The target is the Hpt domain-containing protein from Pararhodobacter zhoushanensis, and the sequence used here may be only one domain of it.

Target sequence: MIDWEHVNQLRTDVGDGFDDIVEVFLQEVSDRLARVDVDADLQTLAADLHFLKGAALNLGFQDFAERCARGEDSAMAGRRGEVTLSELIQSFEDTRAAFVSGLSRQAA

Starting binder, a nanobody numbered sequentially along its chain: QVQLQESGGGLVQAGGSLRLSCAVSGISFSYLEMYWYRQAPGKQRELVAIIFASGNTYYADSAKGRFTISRDNTKNTVYLQMDNLKPEDTAVYYCNAREDIDSYWGQGTQVTVSS

Here is the predicted structure of the unmutated complex.
């Protein structure tokens, strides 16, 4: 699920640079997600999930952000086994594809 | 609770330099995306530069090659170094922080570049 009102507000706020800025955001999320280690210490895991949540909300990636928030909560509670990295990766990839497709429809 | 306070504006001759600062309090700075915007009289507010939490940067075309955005996470402060200033850079400069769905603005600092 993508918050298109938020995406359109970002486009209005940043103007002509929007496409370039979105690419930087997507790369930041992709790079951090690739480095998540569910076996790292719990503080590191929670911090990575917190970063991913914040970046996702900046792009309006509501469903992915909720998954990151639940993962962050689980890590902070000591329940690392509830964090499923493959599901987070799949959620991000699905959302990225939907986002790119939806940008064409919103611009139309 | 959350406060952004710009400083460093003033009057400068064309070709001069200024360094703007924006101190952030009441929120965790290290995860913030920090923006500088400017608004000249009678014009729409426009983006100048962004510094991402990673330290990566983006510059609007009007700023490329002359302005440099940076951050110091130990001081909770973002900076805009403005070199080779031109009269068309005259504007109120605003810092802006984005966190999740929230956006926070400073009050702005005036930059005036005389010819």
């Amino acid at each position: 699920m993508i918050d298109w009102e938020h995406v359109n507000q970002l486009r209005t706020d940043v103007g002509d640079g929007f496409d370039d800025i979105v690419e930087v955001f997507l790369q930041e999320v992709s790079d951090r997600l690739a480095r998540v280690d569910v076996d790292a210490d719990l503080q590191t895991l929670a911090a990575d999930l917190h970063f991913l949540k914040g970046a996702a909300l900046n792009l309006g990636f509501q469903d992915f952000a909720e998954r990151c928030a639940r993962g962050e909560d689980s890590a902070m509670a000591g329940r690392r086994g509830e964090v499923t990295l493959s599901e987070l990766i799949q959620s991000f990839e699905d959302t990225r594809a939907a986002f790119v497709s939806g940008l064409s429809r919103q611009a139309a | 609770q959350v406060q952004l306070q710009e400083s460093g504006g003033g009057l400068v001759q064309a070709g001069g330099s200024l360094r703007l600062s924006c101190a952030v309090s009441g929120i965790s700075f290290s995860y913030l995306e920090m923006y500088w915007y400017r608004q000249a009289p009678g014009k729409q507010r426009e983006l100048v530069a962004i510094i991402f939490a990673s330290g990566n940067t983006y510059y609007a075309d009007s700023a490329k090659g002359r302005f440099t955005i940076s951050r110091d996470n130990t001081k909770n402060t973002v900076y805009l170094q403005m070199d080779n200033l031109k009269p068309e850079d005259t504007a109120v400069y605003y810092c802006n922080a984005r966190e999740d769905i929230d956006s926070y603005w400073g009050q702005g600092t005036q930059v005036t570049v005389s010819s």

Every structure and every binding outcome described below was computed, and none was measured in a laboratory.

Step 1 combined F52L and A53I, both in CDR2. Set against the working design, the variant's predicted binding was inferior. In the working design, F52 lay against V24 and F25 of the target, and A53 sat against the target's F51. The model could not place the double mutant reliably, so its new contacts are unknown. One possible reason is size: isoleucine is much bulkier than alanine, and there may have been little room for it beside F51. Neither mutation was kept.

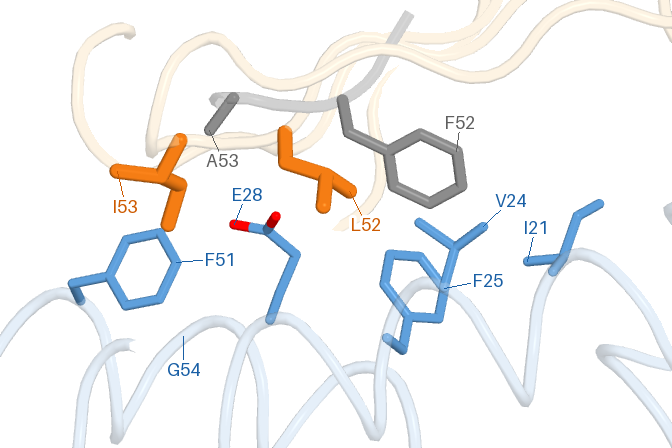
F52L and A53I in close-up near the target's V24, F25 and F51, with old side chains gray, new ones orange and target residues blue. The close-ups each come from a single predicted structure, whose polar contacts are dashed; the text follows the consensus of the predictions, so the two can differ.

Step 2 brought together Y35P in CDR1, Y58F in CDR2 and R98F in CDR3. Under these three mutations, the predicted affinity moved downward. Y35 had made only slight contact with L10, V14 and F25 of the target. Y58 rested on D20 and I21, while R98 hydrogen-bonded to H6 and formed a salt bridge with D13. No dependable pose came back for the variant. Phenylalanine carries no charge, so the loss of the pairing with D13 probably contributed, though the three changes cannot be separated. The working design stayed as it was.

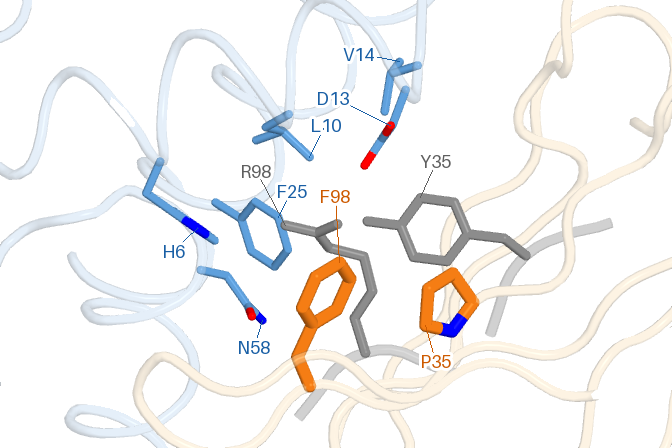
R98F and Y35P in close-up, with the target's H6, D13, V14 and F25 among the residues drawn.

Step 3 was tagged Y31I, F52Y, I101G, touching all three CDRs. The binder was now predicted to bind the target less readily. Y31 had stacked against H50 and F51 of the target, F52 against V24 and F25, and I101 against L57. The variant's own contacts could not be read with any confidence. Glycine has no side chain to offer L57, which may explain part of the loss, but the other two changes could have mattered as much. All three were dropped.

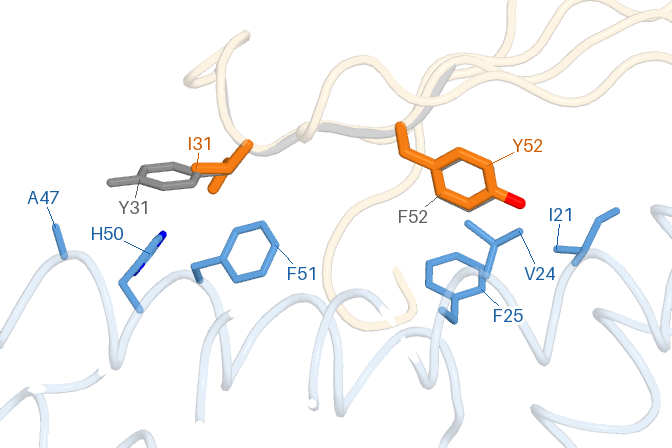
F52Y and Y31I laid onto the earlier design's pose, near the target's V24, F25, H50 and F51.

Step 4 paired two CDR2 mutations, A53I and Y58W. The computed binding verdict for the pair in the binder was worsened. A53 was the small residue against the target's F51, and Y58 covered D20 and I21. Again the model offered no trustworthy placement. The bulk of isoleucine at position 53 is a reasonable suspect, but this pair alone cannot say which change did the harm. The working design was unchanged.

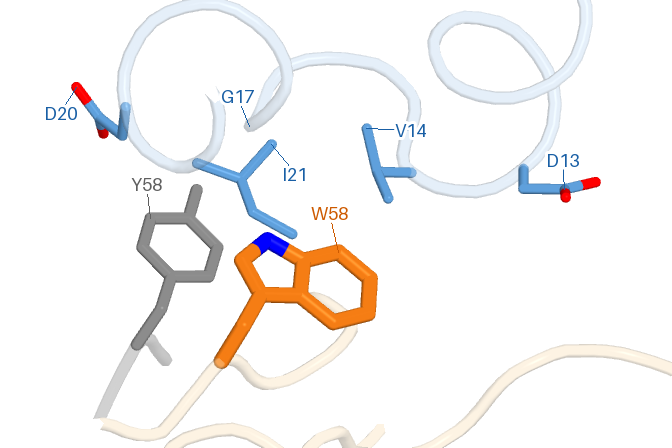
Y58W in close-up, near the target's G17, D20 and I21.

Step 5 built Y31E, F52L and S54R into the working design. Toward the target, the variant was predicted to be the weaker binder. Y31 had supplied an aromatic surface to H50 and F51, F52 had covered V24 and F25, and S54 had hydrogen-bonded to the target's E28. The replacements had no reliable pose. Glutamate is charged and not aromatic, so it was probably a poor substitute for tyrosine against F51. The three mutations were set aside.

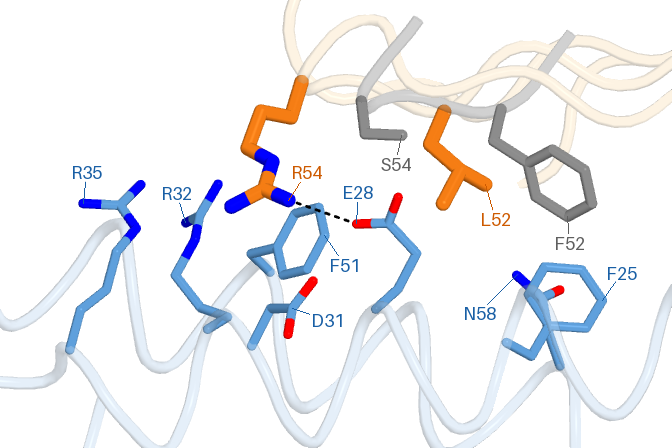
F52L and S54R in close-up, with the target's F25, E28, R32 and R35 among the residues drawn.

Step 6 combined Y35P in CDR1 with F52L and S54R in CDR2. Set against the working design, its predicted binding was found to be inferior. Y35 was only a marginal contact at this stage, whereas F52 lay on V24 and F25 and S54 hydrogen-bonded to E28. The model did not settle on a pose. An arginine at 54 might have been expected to like the acidic E28, so charge alone does not account for the result; its much greater size may have been the difficulty. Nothing was carried forward.

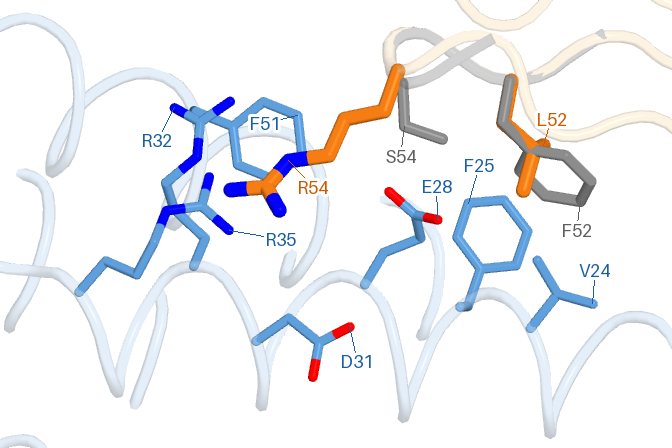
F52L and S54R laid onto the earlier design's pose, near the target's V24, F25, E28 and R32.

Step 7 joined Y31I in CDR1 to D100S in CDR3. Under this pair, the computed affinity moved downward. Y31 had been in contact with H50 and F51, and D100 with L57 of the target. Where the new side chains would sit remained unclear. Isoleucine is greasy but not aromatic, so it may have lost some of the stacking that tyrosine gave against F51. The effect of the serine could not be isolated. The working design stood.

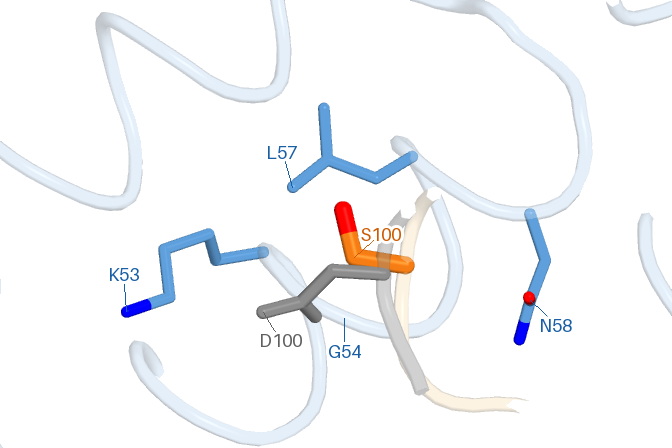
D100S laid onto the earlier design's pose, near the target's K53, L57 and N58.

Step 8 was tagged E33I, N56S, I101D, again one mutation in each CDR. The binder was predicted to bind the target about as before. Here the model did give a readable pose. I33 still lay on the target's F25, as E33 had, and S56 kept the hydrogen bond to E28 that N56 had made. D101 had only a faint contact with L57, and Y37 lost its hydrogen bond to the backbone of D13. In return, Y35 hydrogen-bonded to N58 and D100 formed a salt bridge with K53. Gains and losses plausibly cancelled. With no predicted advantage, the mutations were not adopted.

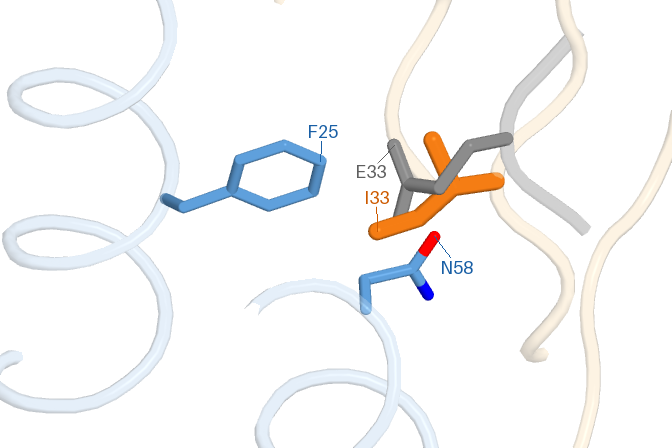
E33I in close-up, beside the target's F25 and N58.

Step 9 held A53L and Y58N in CDR2 and R98K in CDR3. The predicted binding verdict for the three in the binder was worsened. A53 had rested on F51, Y58 on D20 and I21, and R98 had paired with D13 and H6. The variant had no dependable pose. Asparagine is small and polar, and so was probably a weak replacement for an aromatic ring over I21. The working design remained in place.

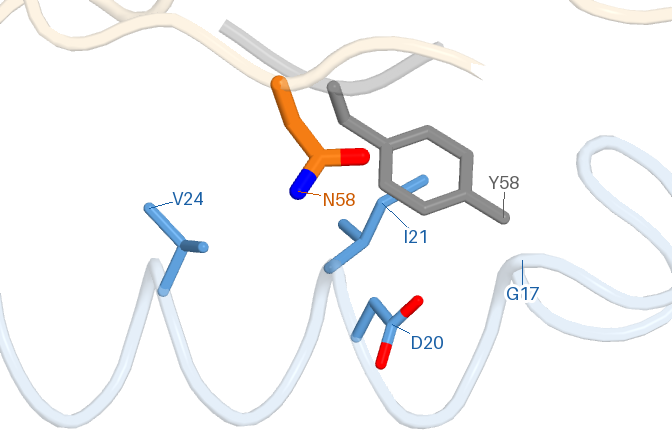
Y58N in close-up, near the target's G17, D20, I21 and V24.

Step 10 put Y58I, D100S and I101M into the working design. Toward the target, this variant was predicted to be the weaker binder. Y58 had covered D20 and I21, while D100 and I101 had both touched L57. The new contacts could not be determined. Isoleucine and methionine are both greasy, so a simple loss of oily surface does not explain the result, and the contacts do not show which change was responsible. None was kept.

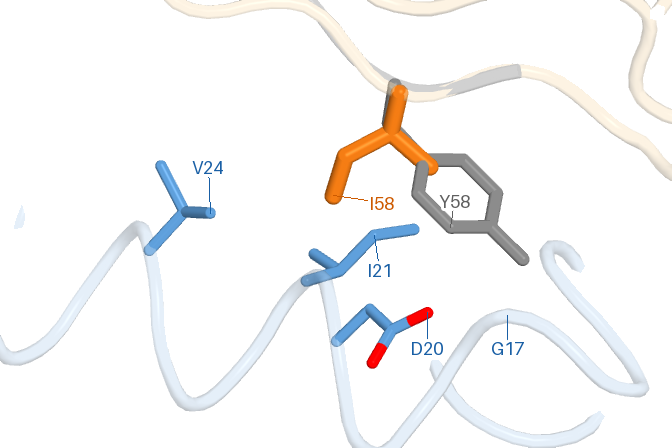
Y58I in close-up, near the target's G17, D20, I21 and V24.

Step 11 combined M34I in CDR1 with N56R and Y58W in CDR2. Set against the working design, its predicted binding was superior. Position 34 had no steady contact with the target before or after. N56 had hydrogen-bonded to E28; R56 instead lay on V24 and formed salt bridges with both E28 and D31. W58 kept the contact with I21 and touched G17 in place of D20. A positive charge facing two acids is the likeliest source of the gain, though the mutations were not tested singly. All three were carried forward.

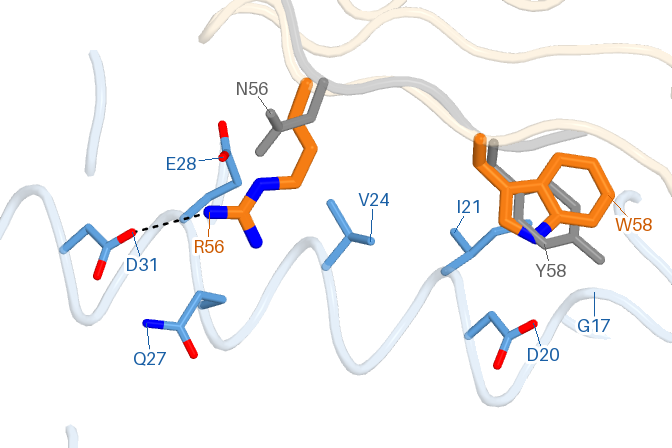
Y58W and N56R in close-up, near the target's G17, I21, V24, E28 and D31.

Step 12 paired F52Y in CDR2 with D100L in CDR3. Under this pair, the predicted affinity moved far downward. In the new working design, F52 lay among I21, V24 and F25 of the target, and D100 touched L57. No pose for the variant could be trusted. Tyrosine's hydroxyl group may have been unwelcome in such a greasy setting, but the leucine could equally have caused the loss. The working design from step 11 was retained.

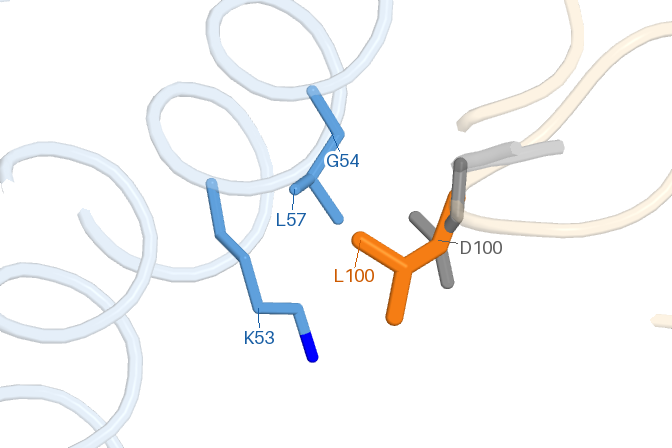
D100L laid onto the earlier design's pose, near the target's K53, G54 and L57.

Step 13 was tagged S54R, R98K. The binder was now predicted to bind the target far less readily. S54 had hydrogen-bonded to E28, and R98 had both touched D13 and formed a salt bridge with it. The replacements could not be placed. Lysine keeps the positive charge of arginine, so charge at 98 is not the obvious culprit; the large arginine at 54 may have crowded the interface. Both mutations were discarded.

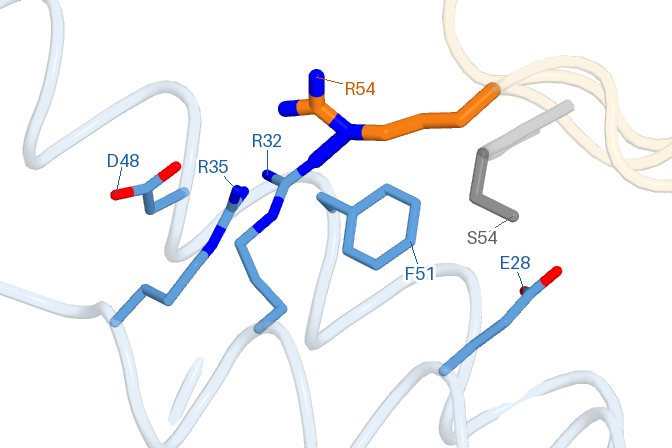
S54R in close-up, with the target's E28, R32, R35 and F51 among the residues drawn.

Step 14 joined E33D in CDR1 to I101E in CDR3. The computed binding verdict for the pair in the binder was greatly improved. E33 had touched F25 and hydrogen-bonded to N58; D33 kept the bond to N58 and added a salt bridge with the target's R32. Position 101 had no steady contact before or after. Around them, Y35 now lay on F25 and hydrogen-bonded to N58, and Y37 touched D13, while W58 left G17 and D100 left L57. The shorter D33 may have given Y35 more room, but the credit cannot be divided between the two mutations. Both were carried forward.

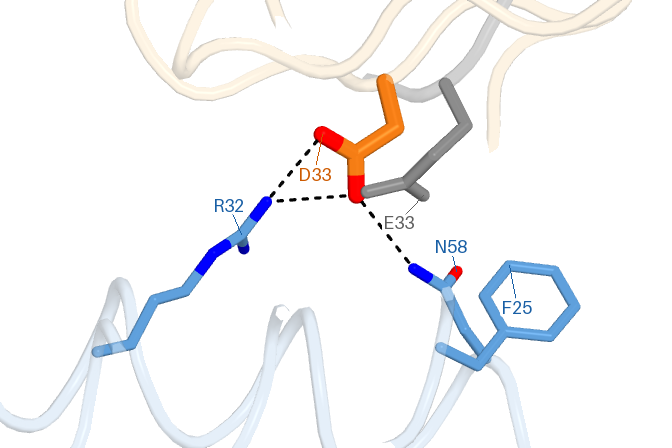
E33D in close-up, near the target's F25, R32 and N58.

Step 15 built L32A in CDR1, F52L in CDR2 and S103E in CDR3 into the working design. Toward the target, the variant was predicted to be the stronger binder. Positions 32 and 103 had no steady contact with the target in either version. L52 stayed on F25 and E28 but gave up V24. Elsewhere, W58 regained G17 and added D20, E101 came to rest on K53, and D33 lost its salt bridge with R32. Leucine is still greasy, which fits its staying against F25, but the contacts do not fully explain the gain. All three mutations were carried forward.

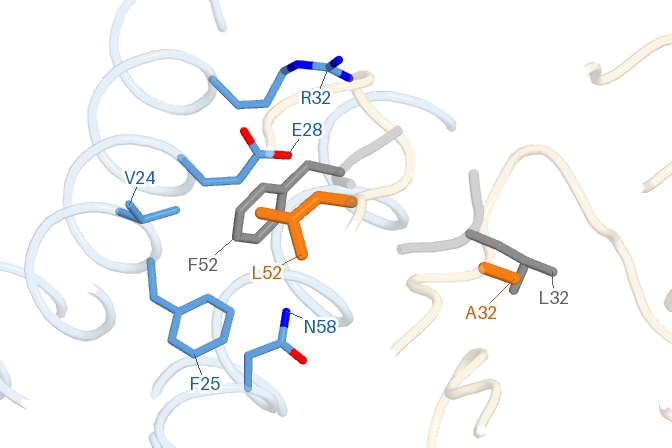
F52L and L32A in close-up, near the target's V24, F25, E28 and R32.

Step 16 combined D33P in CDR1, S54L in CDR2 and D100F in CDR3. Set against the working design, its predicted binding was far inferior. D33 had hydrogen-bonded to N58, S54 to E28, and D100 had formed a salt bridge with K53. The model lost any clear placement. All three replacements are nonpolar and could not restore those side-chain interactions, a likely reason for the drop. The design from step 15 was kept.

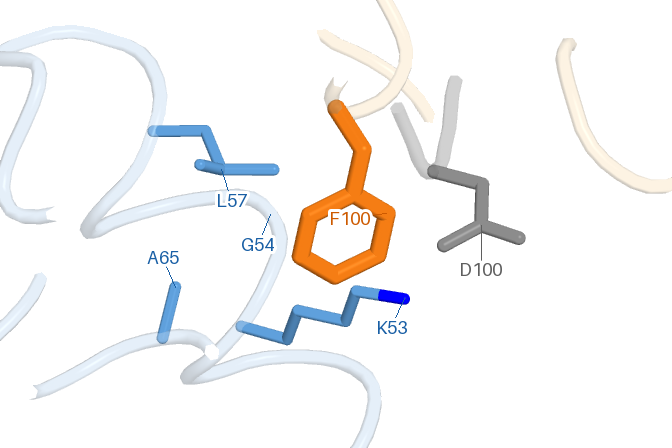
D100F laid onto the earlier design's pose, near the target's K53, G54, L57 and A65.

Step 17 held Y31N in CDR1, R56K in CDR2 and R98Y in CDR3. Under these mutations, the computed affinity moved far downward. Y31 had rested on H50 and F51. R56 had lain along V24, Q27 and E28, with salt bridges to E28 and D31, while R98 was by now only grazing H6 and N58. The variant's contacts could not be resolved. Asparagine lacks the aromatic ring that tyrosine set against F51, which may be part of the cause; lysine at 56 at least kept the charge. The three were not adopted.

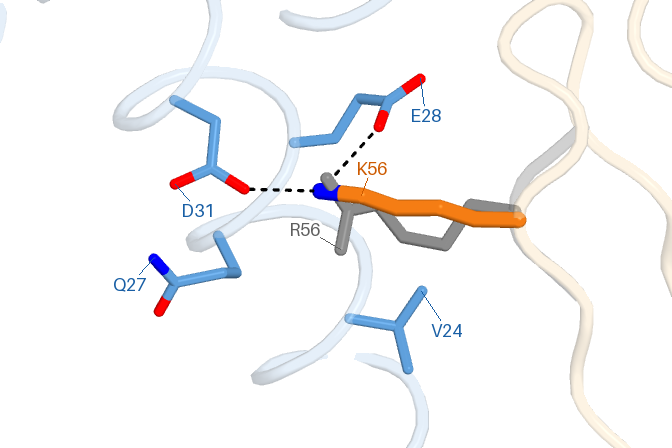
R56K in close-up, near the target's V24, Q27, E28 and D31.

The best design overall was therefore the one from step 15, predicted to bind far better than the starting nanobody. It carried L32A, E33D, M34I, F52L, N56R, Y58W, I101E and S103E.

Final binder sequence: QVQLQESGGGLVQAGGSLRLSCAVSGISFSYADIYWYRQAPGKQRELVAIILASGRTWYADSAKGRFTISRDNTKNTVYLQMDNLKPEDTAVYYCNAREDEDEYWGQGTQVTVSS

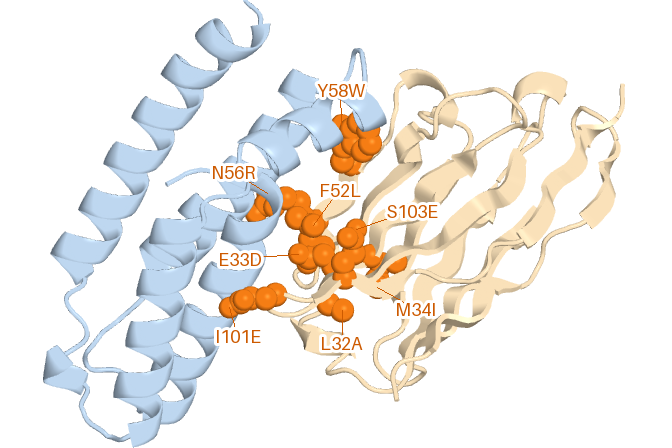
The whole final complex, with the target pale blue, the binder pale orange and the side chains that differ from the start shown as orange spheres.

What, then, does this target want from a binder? The predictions favor a greasy centre ringed by well-placed charge. In the centre, I50, L52 and W58 of the binder cover the target's I21, V24 and F25. Position 58 favors a large aromatic: tryptophan appeared in the improved designs, although it also appeared in one weaker pair. Position 52 accepted leucine in the final setting, after leucine had featured in several weaker combinations, so its value seems to depend on its neighbours. Tyrosine there came only with losses.

At the edge, Y31 sits against H50 and F51, and every replacement tried (isoleucine, glutamate, asparagine) came in a weaker combination. Next to it, position 53 is best left as small alanine, since isoleucine and leucine appeared only in weaker variants. S54 is likewise best left small and polar, where it can hydrogen-bond to E28; arginine and leucine fared badly in company.

Charge should answer charge. R56 faces the acidic E28 and D31, and the predictions favor arginine there. D100 and E101 face the basic K53; serine, leucine and phenylalanine at 100 all came with losses, while acids at 101 were tolerated or better. D33 and Y35 both hydrogen-bond to N58, and proline at either position is best avoided. R45 and K64 in the framework pair with D13 and D20, so they are worth keeping, whereas D61 lies near D20 with the same charge and is a possible weak spot. R98 is less certain: its contact had faded by the end, yet every replacement came in a weaker combination. Because the mutations nearly always arrived together, these are leanings to be tested one position at a time.